User: The target is an HTH hxlR-type domain-containing protein from Kutzneria.

Target sequence: MKSTNTTESHWDSEWQDDATVPVLAAHLANWSEVAAVIATVAHRSALPVLVGLGHGPMRYSELSRALRIDNKQLSRVLRRLREAHIVARDVNGARGSVQVRYHLTPSGQNLVAILAELGSWHLTRG

Starting minibinder: SRIRFSREAREFLRRYGISEDDLEDFFRRVLRRFRGQPLSPEEIDSLLVESAIALAIKNVLNNS

Computed backbone of the complex, before any changes:
């Protein structure tokens, strides 16, 4: 049985009307923290890491091999992406060695999806 | 622009060479991409910020 879709229906109706364009993000965002995210992600080494993690969680060695990134540089990129809350580290130590996997946070997942839209948007604009 | 920007947000856009019109146009495209999901007002606001981030990243990388 389908939900009433009250929230979804309300959201879609309001958003398709120009009069409902959201205002709050411009007042609530911490733009200095946003600038720190950009300084981290606007890196030729960071984008391939983000795209790679868009396919699912990866171990450090898998990222290093797939992206052909110097280990020192990869460690720096991953640390900065974690500090920006774009990437998270999952540590499982129960199996005799520590198993560390990196994955995108929900914000990181959205950012990768939005970056994909940007590429398409840019091409259609010339 | 239909989006009301704080002074801090306008400083951000200026820093990264983002016009308010381009952000609004791109944000509308982003929302169409996500329109099939039940998003709260807070999540929609976060998508606006993330759209601005994506544009800033593009401009930084294109100028390097």
């Amino acid at each position: 049985m389908k939900s009433t879709n009250t929230t979804e229906s309300h959201w879609d109706s309001e958003w398709q009307d120009d009069a409902t364009v959201p205002v709050l993000a411009a007042h609530l965002a911490n733009w200095s923290e946003v600038a720190a995210v950009i300084a981290t992600v606007a890196h030729r080494s960071a984008l391939p890491v983000l795209v790679g993690l868009g396919h699912g969680p990866m171990r450090y060695s898998e990222l290093s091999r797939a992206l052909r990134i110097d280990n020192k540089q990869l460690s720096r990129v991953l640390r900065r992406l974690r500090e920006a809350h774009i990437v998270a580290r999952d540590v499982n130590g129960a199996r005799g060695s520590v198993q560390v996997r990196y994955h995108l946070t929900p914000s990181g997942q959205n950012l990768v999806a939005i970056l994909a839209e940007l590429g398409s948007w840019h091409l259609t604009r010339g | 622009s239909r989006i009301r920007f704080s002074r801090e947000a306008r400083e951000f856009l200026r820093r990264y060479g983002i016009s308010e019109d381009d952000l609004e146009d791109f944000f509308r495209r982003v929302l169409r991409r996500f329109r099939g999901q039940p998003l709260s007002p807070e999540e929609i606001d976060s998508l606006l910020v993330e759209s601005a981030i994506a544009l800033a990243i593009k401009n930084v990388l294109n100028n390097s």

Expert: All structures and outcomes here are a model's predictions, plausible but untested by experiment.

User: Does binding survive the binder mutation Glu50 to Leu?

Expert: Yes, and it is predicted to improve. In the binder's third helix, Glu50 touches only target Ile114, while leucine also reaches Ser107, Asn110 and Leu111. This partly greasy patch probably suits a hydrocarbon better than a charge. The variant becomes the incumbent, the design to build on and beat.

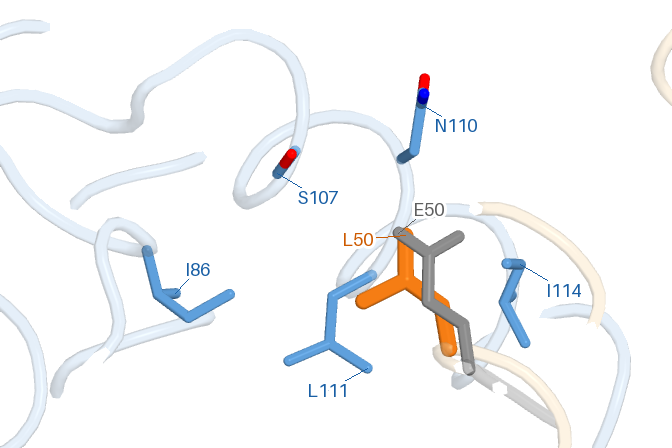
Glu50 to Leu beside target Ser107, Asn110, Leu111 and Ile114, with the old side chain gray, the new orange and the target blue. In every panel, a dashed line is a polar contact in that particular model; the text counts only contacts that most of the models share.

User: Does Leu31 to Ile give the target a stronger partner?

Expert: No, a predicted equivalent, so the incumbent stays. Leucine, in the second helix, lies against target Trp11 and Trp15. Isoleucine keeps only Trp11, apparently at little cost.

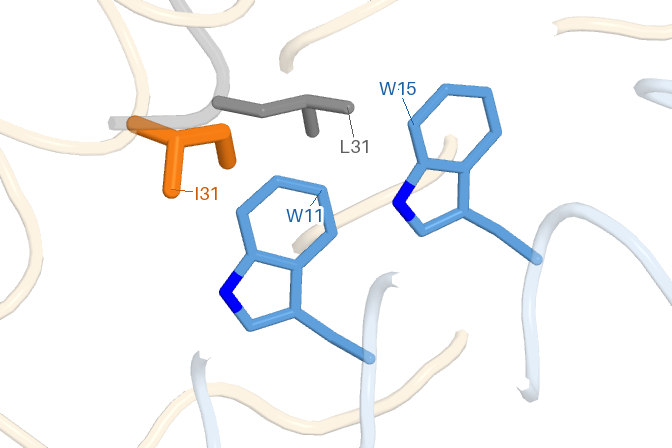
Leu31 to Ile beside target Trp11 and Trp15.

User: Characterise the outcome of Ser1 to Gln, Asp45 to Arg and Leu55 to Ala.

Expert: Severely impaired binding is predicted, and the binder shifts. Position 1 has no lasting contact either way. In the third helix, Arg45 loses aspartate's contact with target Ala25, and Ala55 gives up target Trp121, merely grazing Leu118. Lost hydrophobic packing may matter, but no mutation is isolated.

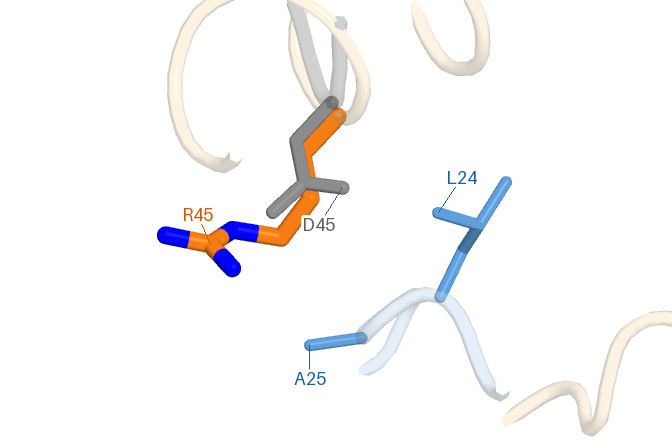
Asp45 to Arg near target Leu24 and Ala25.

User: What happens to binding with Arg32 to Ser?

Expert: Predicted binding stays put, as does the incumbent. Neither residue at this second-helix position holds the target steadily, which may explain the tolerance.

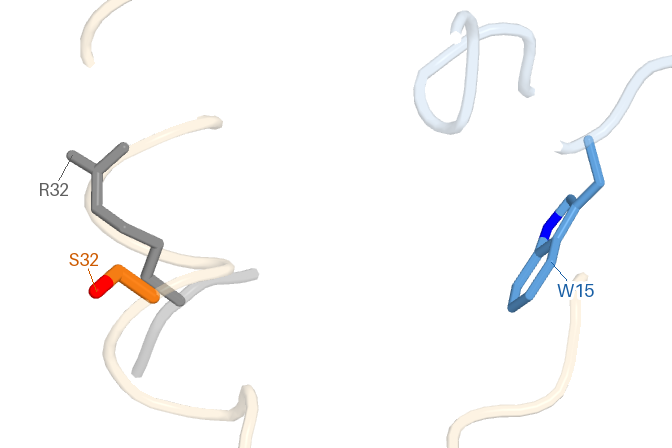
Arg32 to Ser near target Trp15.

User: Could Ala54 to Trp give a tighter hold?

Expert: No, a far looser predicted hold, with no reliable binding arrangement. Alanine sits against target Leu115, probably leaving too little room for tryptophan's double ring.

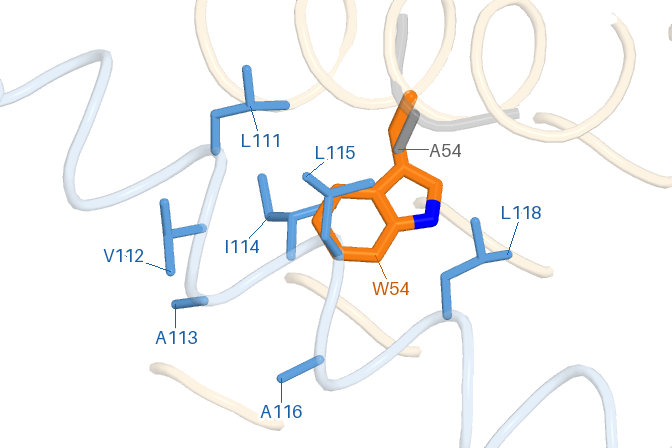
Ala54 to Trp, overlaid on the earlier pose, near target Leu111, Ile114, Leu115 and Leu118.

User: Is Asp25 to Asn with Leu31 to Asp and Arg35 to Leu an upgrade or a downgrade?

Expert: A large predicted downgrade, with the binder displaced. Asn25 loses aspartate's hydrogen bond to target Trp121 and salt bridge to Arg125. Asp31 trades hydrophobic packing on target Trp11 and Trp15 for a glancing touch of Trp11. In the loop, Leu35 cannot keep arginine's salt bridge to target Asp12. Any of these could contribute.

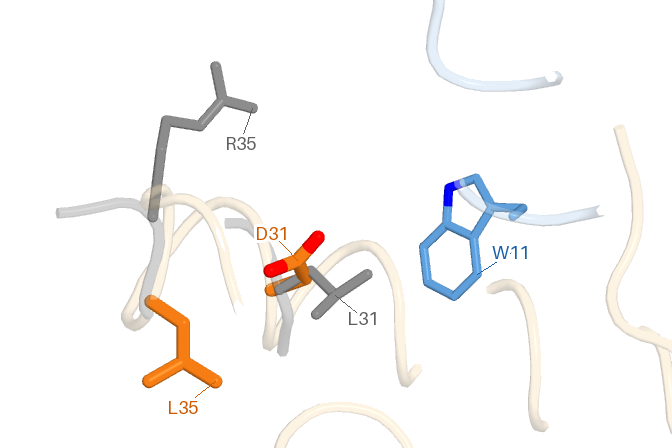
Arg35 to Leu and Leu31 to Asp near target Trp11, with the old binder overlaid on the new pose.

User: Does binding survive Arg28 to Leu?

Expert: Yes, intact in the prediction, and the incumbent remains. Arginine, in the second helix, rests on target Trp15, while leucine finds no regular partner. That contact seems dispensable.

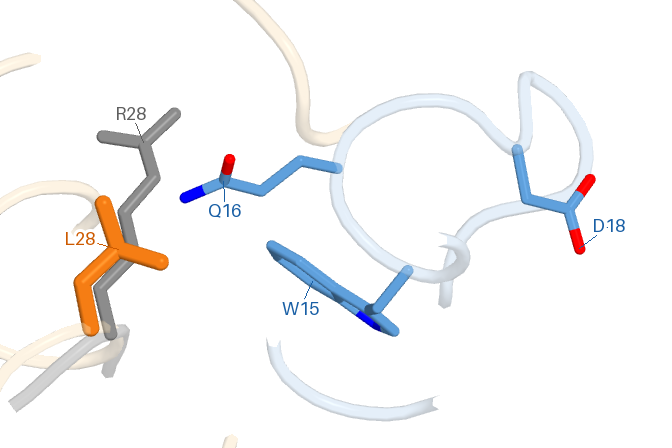
Arg28 to Leu near target Trp15, Gln16 and Asp18.

User: Does Arg29 to His make a stronger partner than the incumbent?

Expert: No, a predicted equal, so it is not kept. Histidine replaces the salt bridge to target Glu117 with a hydrogen bond, while still bonding to Ser120 and leaning on Trp121. These similar contacts may compensate for the lost charge.

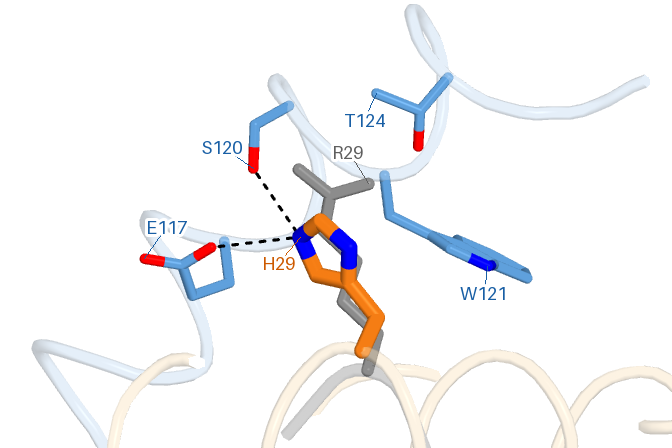
Arg29 to His beside target Glu117, Ser120 and Trp121.

User: Characterise the outcome of Ile57 to Val.

Expert: Improved predicted binding, making this the incumbent. The smaller side chain keeps target Val41 and Ala42 and exchanges Leu47 for Ile38, while binder Ile53 gains target Val37. Trimming one carbon may let the third helix settle more snugly.

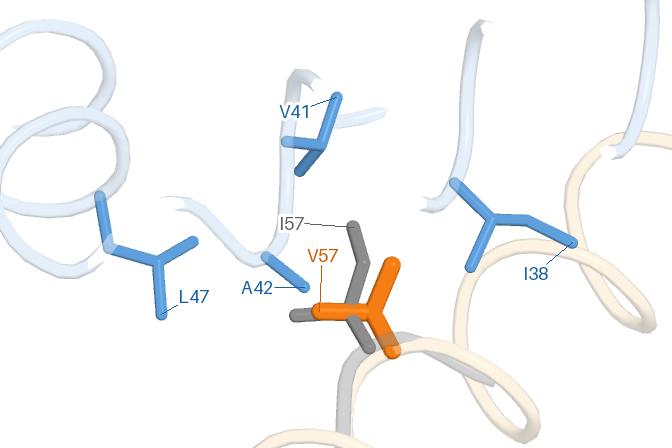
Ile57 to Val among target Ile38, Val41, Ala42 and Leu47.

User: What happens with Leu50 to Trp, Lys58 to Phe and Leu61 to Ile?

Expert: Predicted binding holds level, and the incumbent stands. Trp50 keeps target Leu111 but swaps Asn110 and Ile114 for Val37, Ile86 and Ser107. Phe58 adds target His122 to Leu118, while Ile61 keeps Ala42 and loses Leu47. Gains and losses along the third helix may cancel.

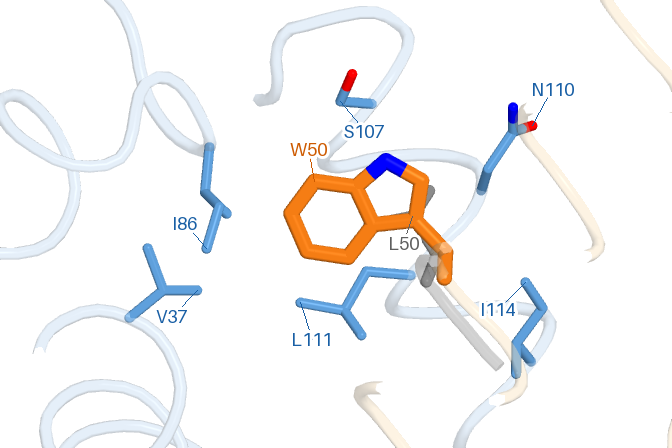
Leu50 to Trp among target Val37, Ile86, Ser107 and Leu111.

User: Could Leu39 to Met tighten the hold?

Expert: No, the modelled hold stays similar, so leucine stays. Neither hydrophobic residue in this loop engages the target consistently.

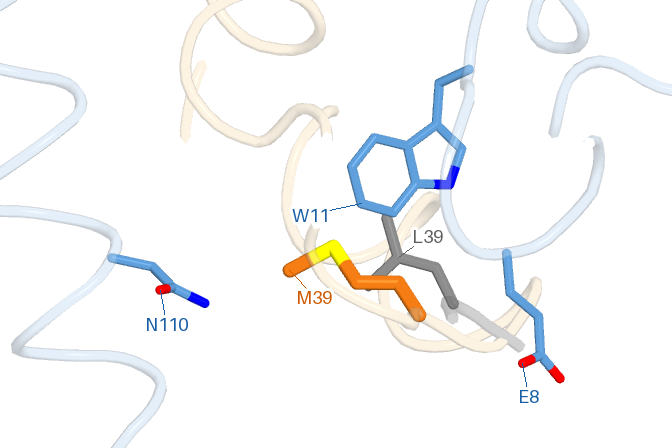
Leu39 to Met near target Glu8, Trp11 and Asn110.

User: Is Phe27 to Tyr with Leu50 to His and Leu55 to Gln an upgrade or a downgrade?

Expert: A steep predicted downgrade, with no dependable placement. In the incumbent, Phe27 meets target Trp15 and Pro22, Leu50 meets Asn110, Leu111 and Ile114, and Leu55 meets Trp121. Each mutation adds polarity to a largely hydrophobic contact, a plausible cause, though their shares are unknown.

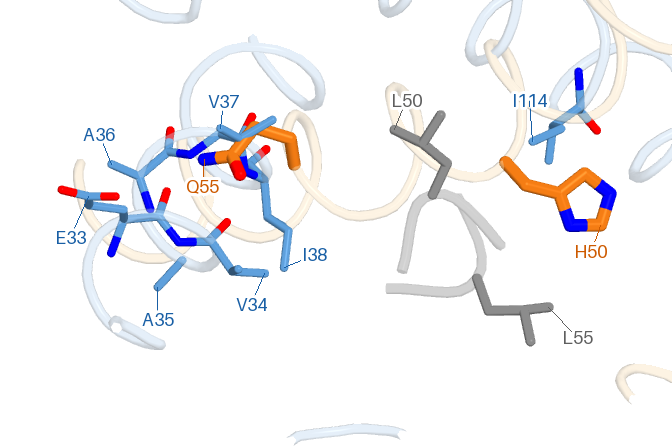
Leu50 to His and Leu55 to Gln, overlaid on the earlier pose, with target Val34, Val37, Ile38 and Ile114.

User: Does binding survive Phe5 to Tyr?

Expert: Yes, it is predicted intact, leaving the incumbent in place. Either ring in this loop rests on target Leu24, so the hydroxyl seems to matter little.

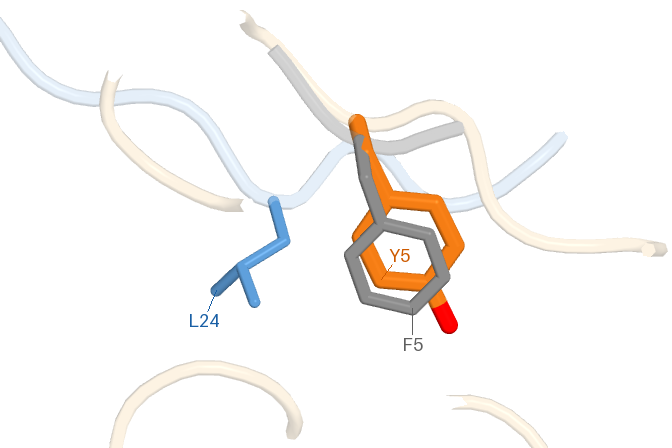
Phe5 to Tyr beside target Leu24.

User: Do Ser1 to Phe, Leu31 to Phe and Val60 to Asp make a stronger partner?

Expert: No, a much weaker one is predicted, in a shifted position. Residue 1 stays unengaged, Phe31 loses target Trp15, and Asp60 only brushes target Ala42, where valine packs. A charge beside that nonpolar residue may hurt, but the effects cannot be separated.

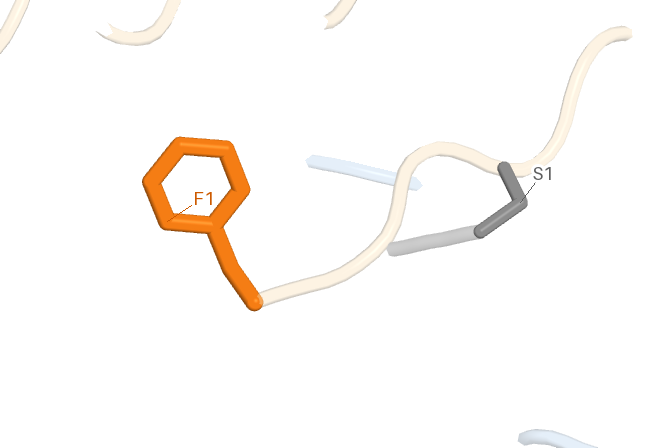
Ser1 to Phe, with the old binder overlaid on the new pose and no target residue close enough to draw.

User: Characterise the outcome of Phe12 to Leu, Asp45 to Gly and Asn62 to Gln.

Expert: Improved predicted binding, and a new incumbent. In the first helix, Leu12 keeps phenylalanine's contacts with target Trp31, Val34 and Ile38 and adds Ala35. Position 45 only skims the target before and after, and position 62 has no stable contact. The binder shifts, bringing its Phe5 onto target Trp31. A closer hydrophobic fit is plausible, but credit belongs to the group.

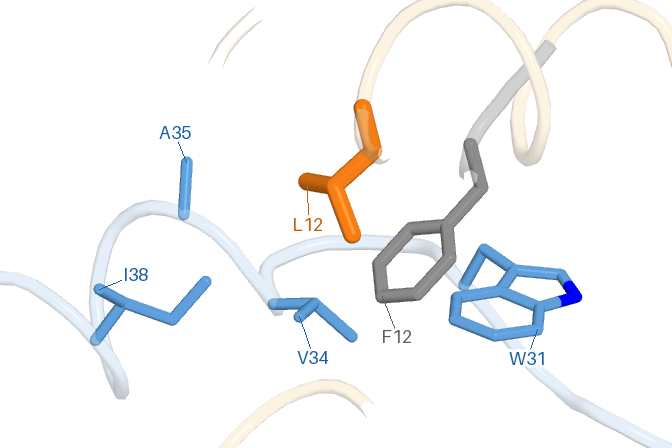
Phe12 to Leu among target Trp31, Val34, Ala35 and Ile38.

User: What happens with Phe26 to Trp, Leu55 to Trp and Ala56 to Leu?

Expert: Predicted binding falls sharply, and no credible pose emerges. In the incumbent, Phe26 fits against target Ile114, Glu117, Leu118 and Trp121, Leu55 shares the last two, and Ala56 meets Ile38. Enlarging all three probably overcrowds the interface.

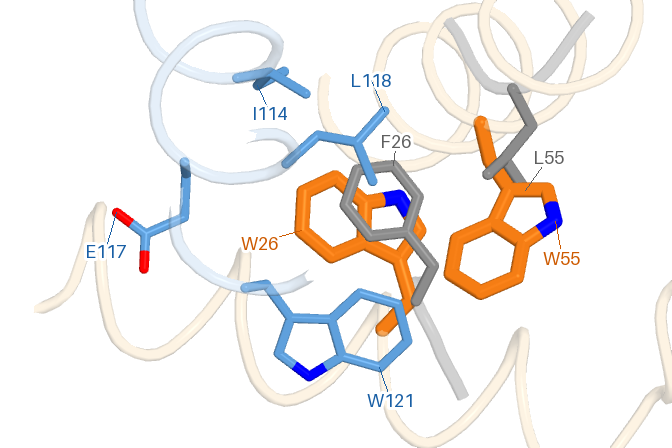
Phe26 to Trp and Leu55 to Trp near target Ile114, Glu117, Leu118 and Trp121.

User: Which design is best overall?

Expert: The one carrying Glu50 to Leu, Ile57 to Val, Phe12 to Leu, Asp45 to Gly and Asn62 to Gln. It is predicted to bind far better than the start, with a confidently modelled interface.

Final sequence: SRIRFSREARELLRRYGISEDDLEDFFRRVLRRFRGQPLSPEEIGSLLVLSAIALAVKNVLQNS

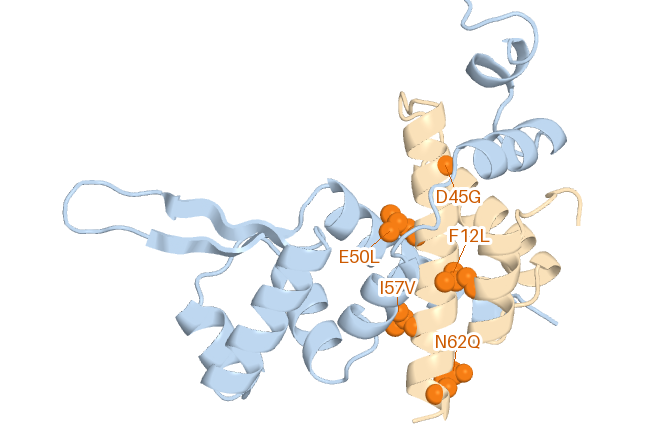
The final complex, with the target pale blue, the binder pale orange and side chains that differ from the start as orange spheres.

User: What does this target want from a binder?

Expert: The predictions favor well-sized hydrophobic side chains on two surfaces. Binder Leu12, Ile53, Ala56, Val57 and Val60 cover the target's stretch from Trp31 to Ala42. Binder Phe26, Leu50, Ala54 and Leu55 cover Leu111 to Trp121. Leucine beats glutamate at 50, valine beats isoleucine at 57, and alanine far outdoes tryptophan at 54.

Polar binder residues complete the interface: Asp22 pairs with target Arg125, Asp25 with Trp121, and Arg29 and Arg33 with Glu117. Binder positions 5, 28, 29, 32 and 39 tolerate the single mutations tried.

The predictions argue against bulk at 54 and, less certainly because those mutations come in groups, against enlarging 26, 55 and 56, shrinking 55, or putting polar side chains at 31, 50, 55 and 60.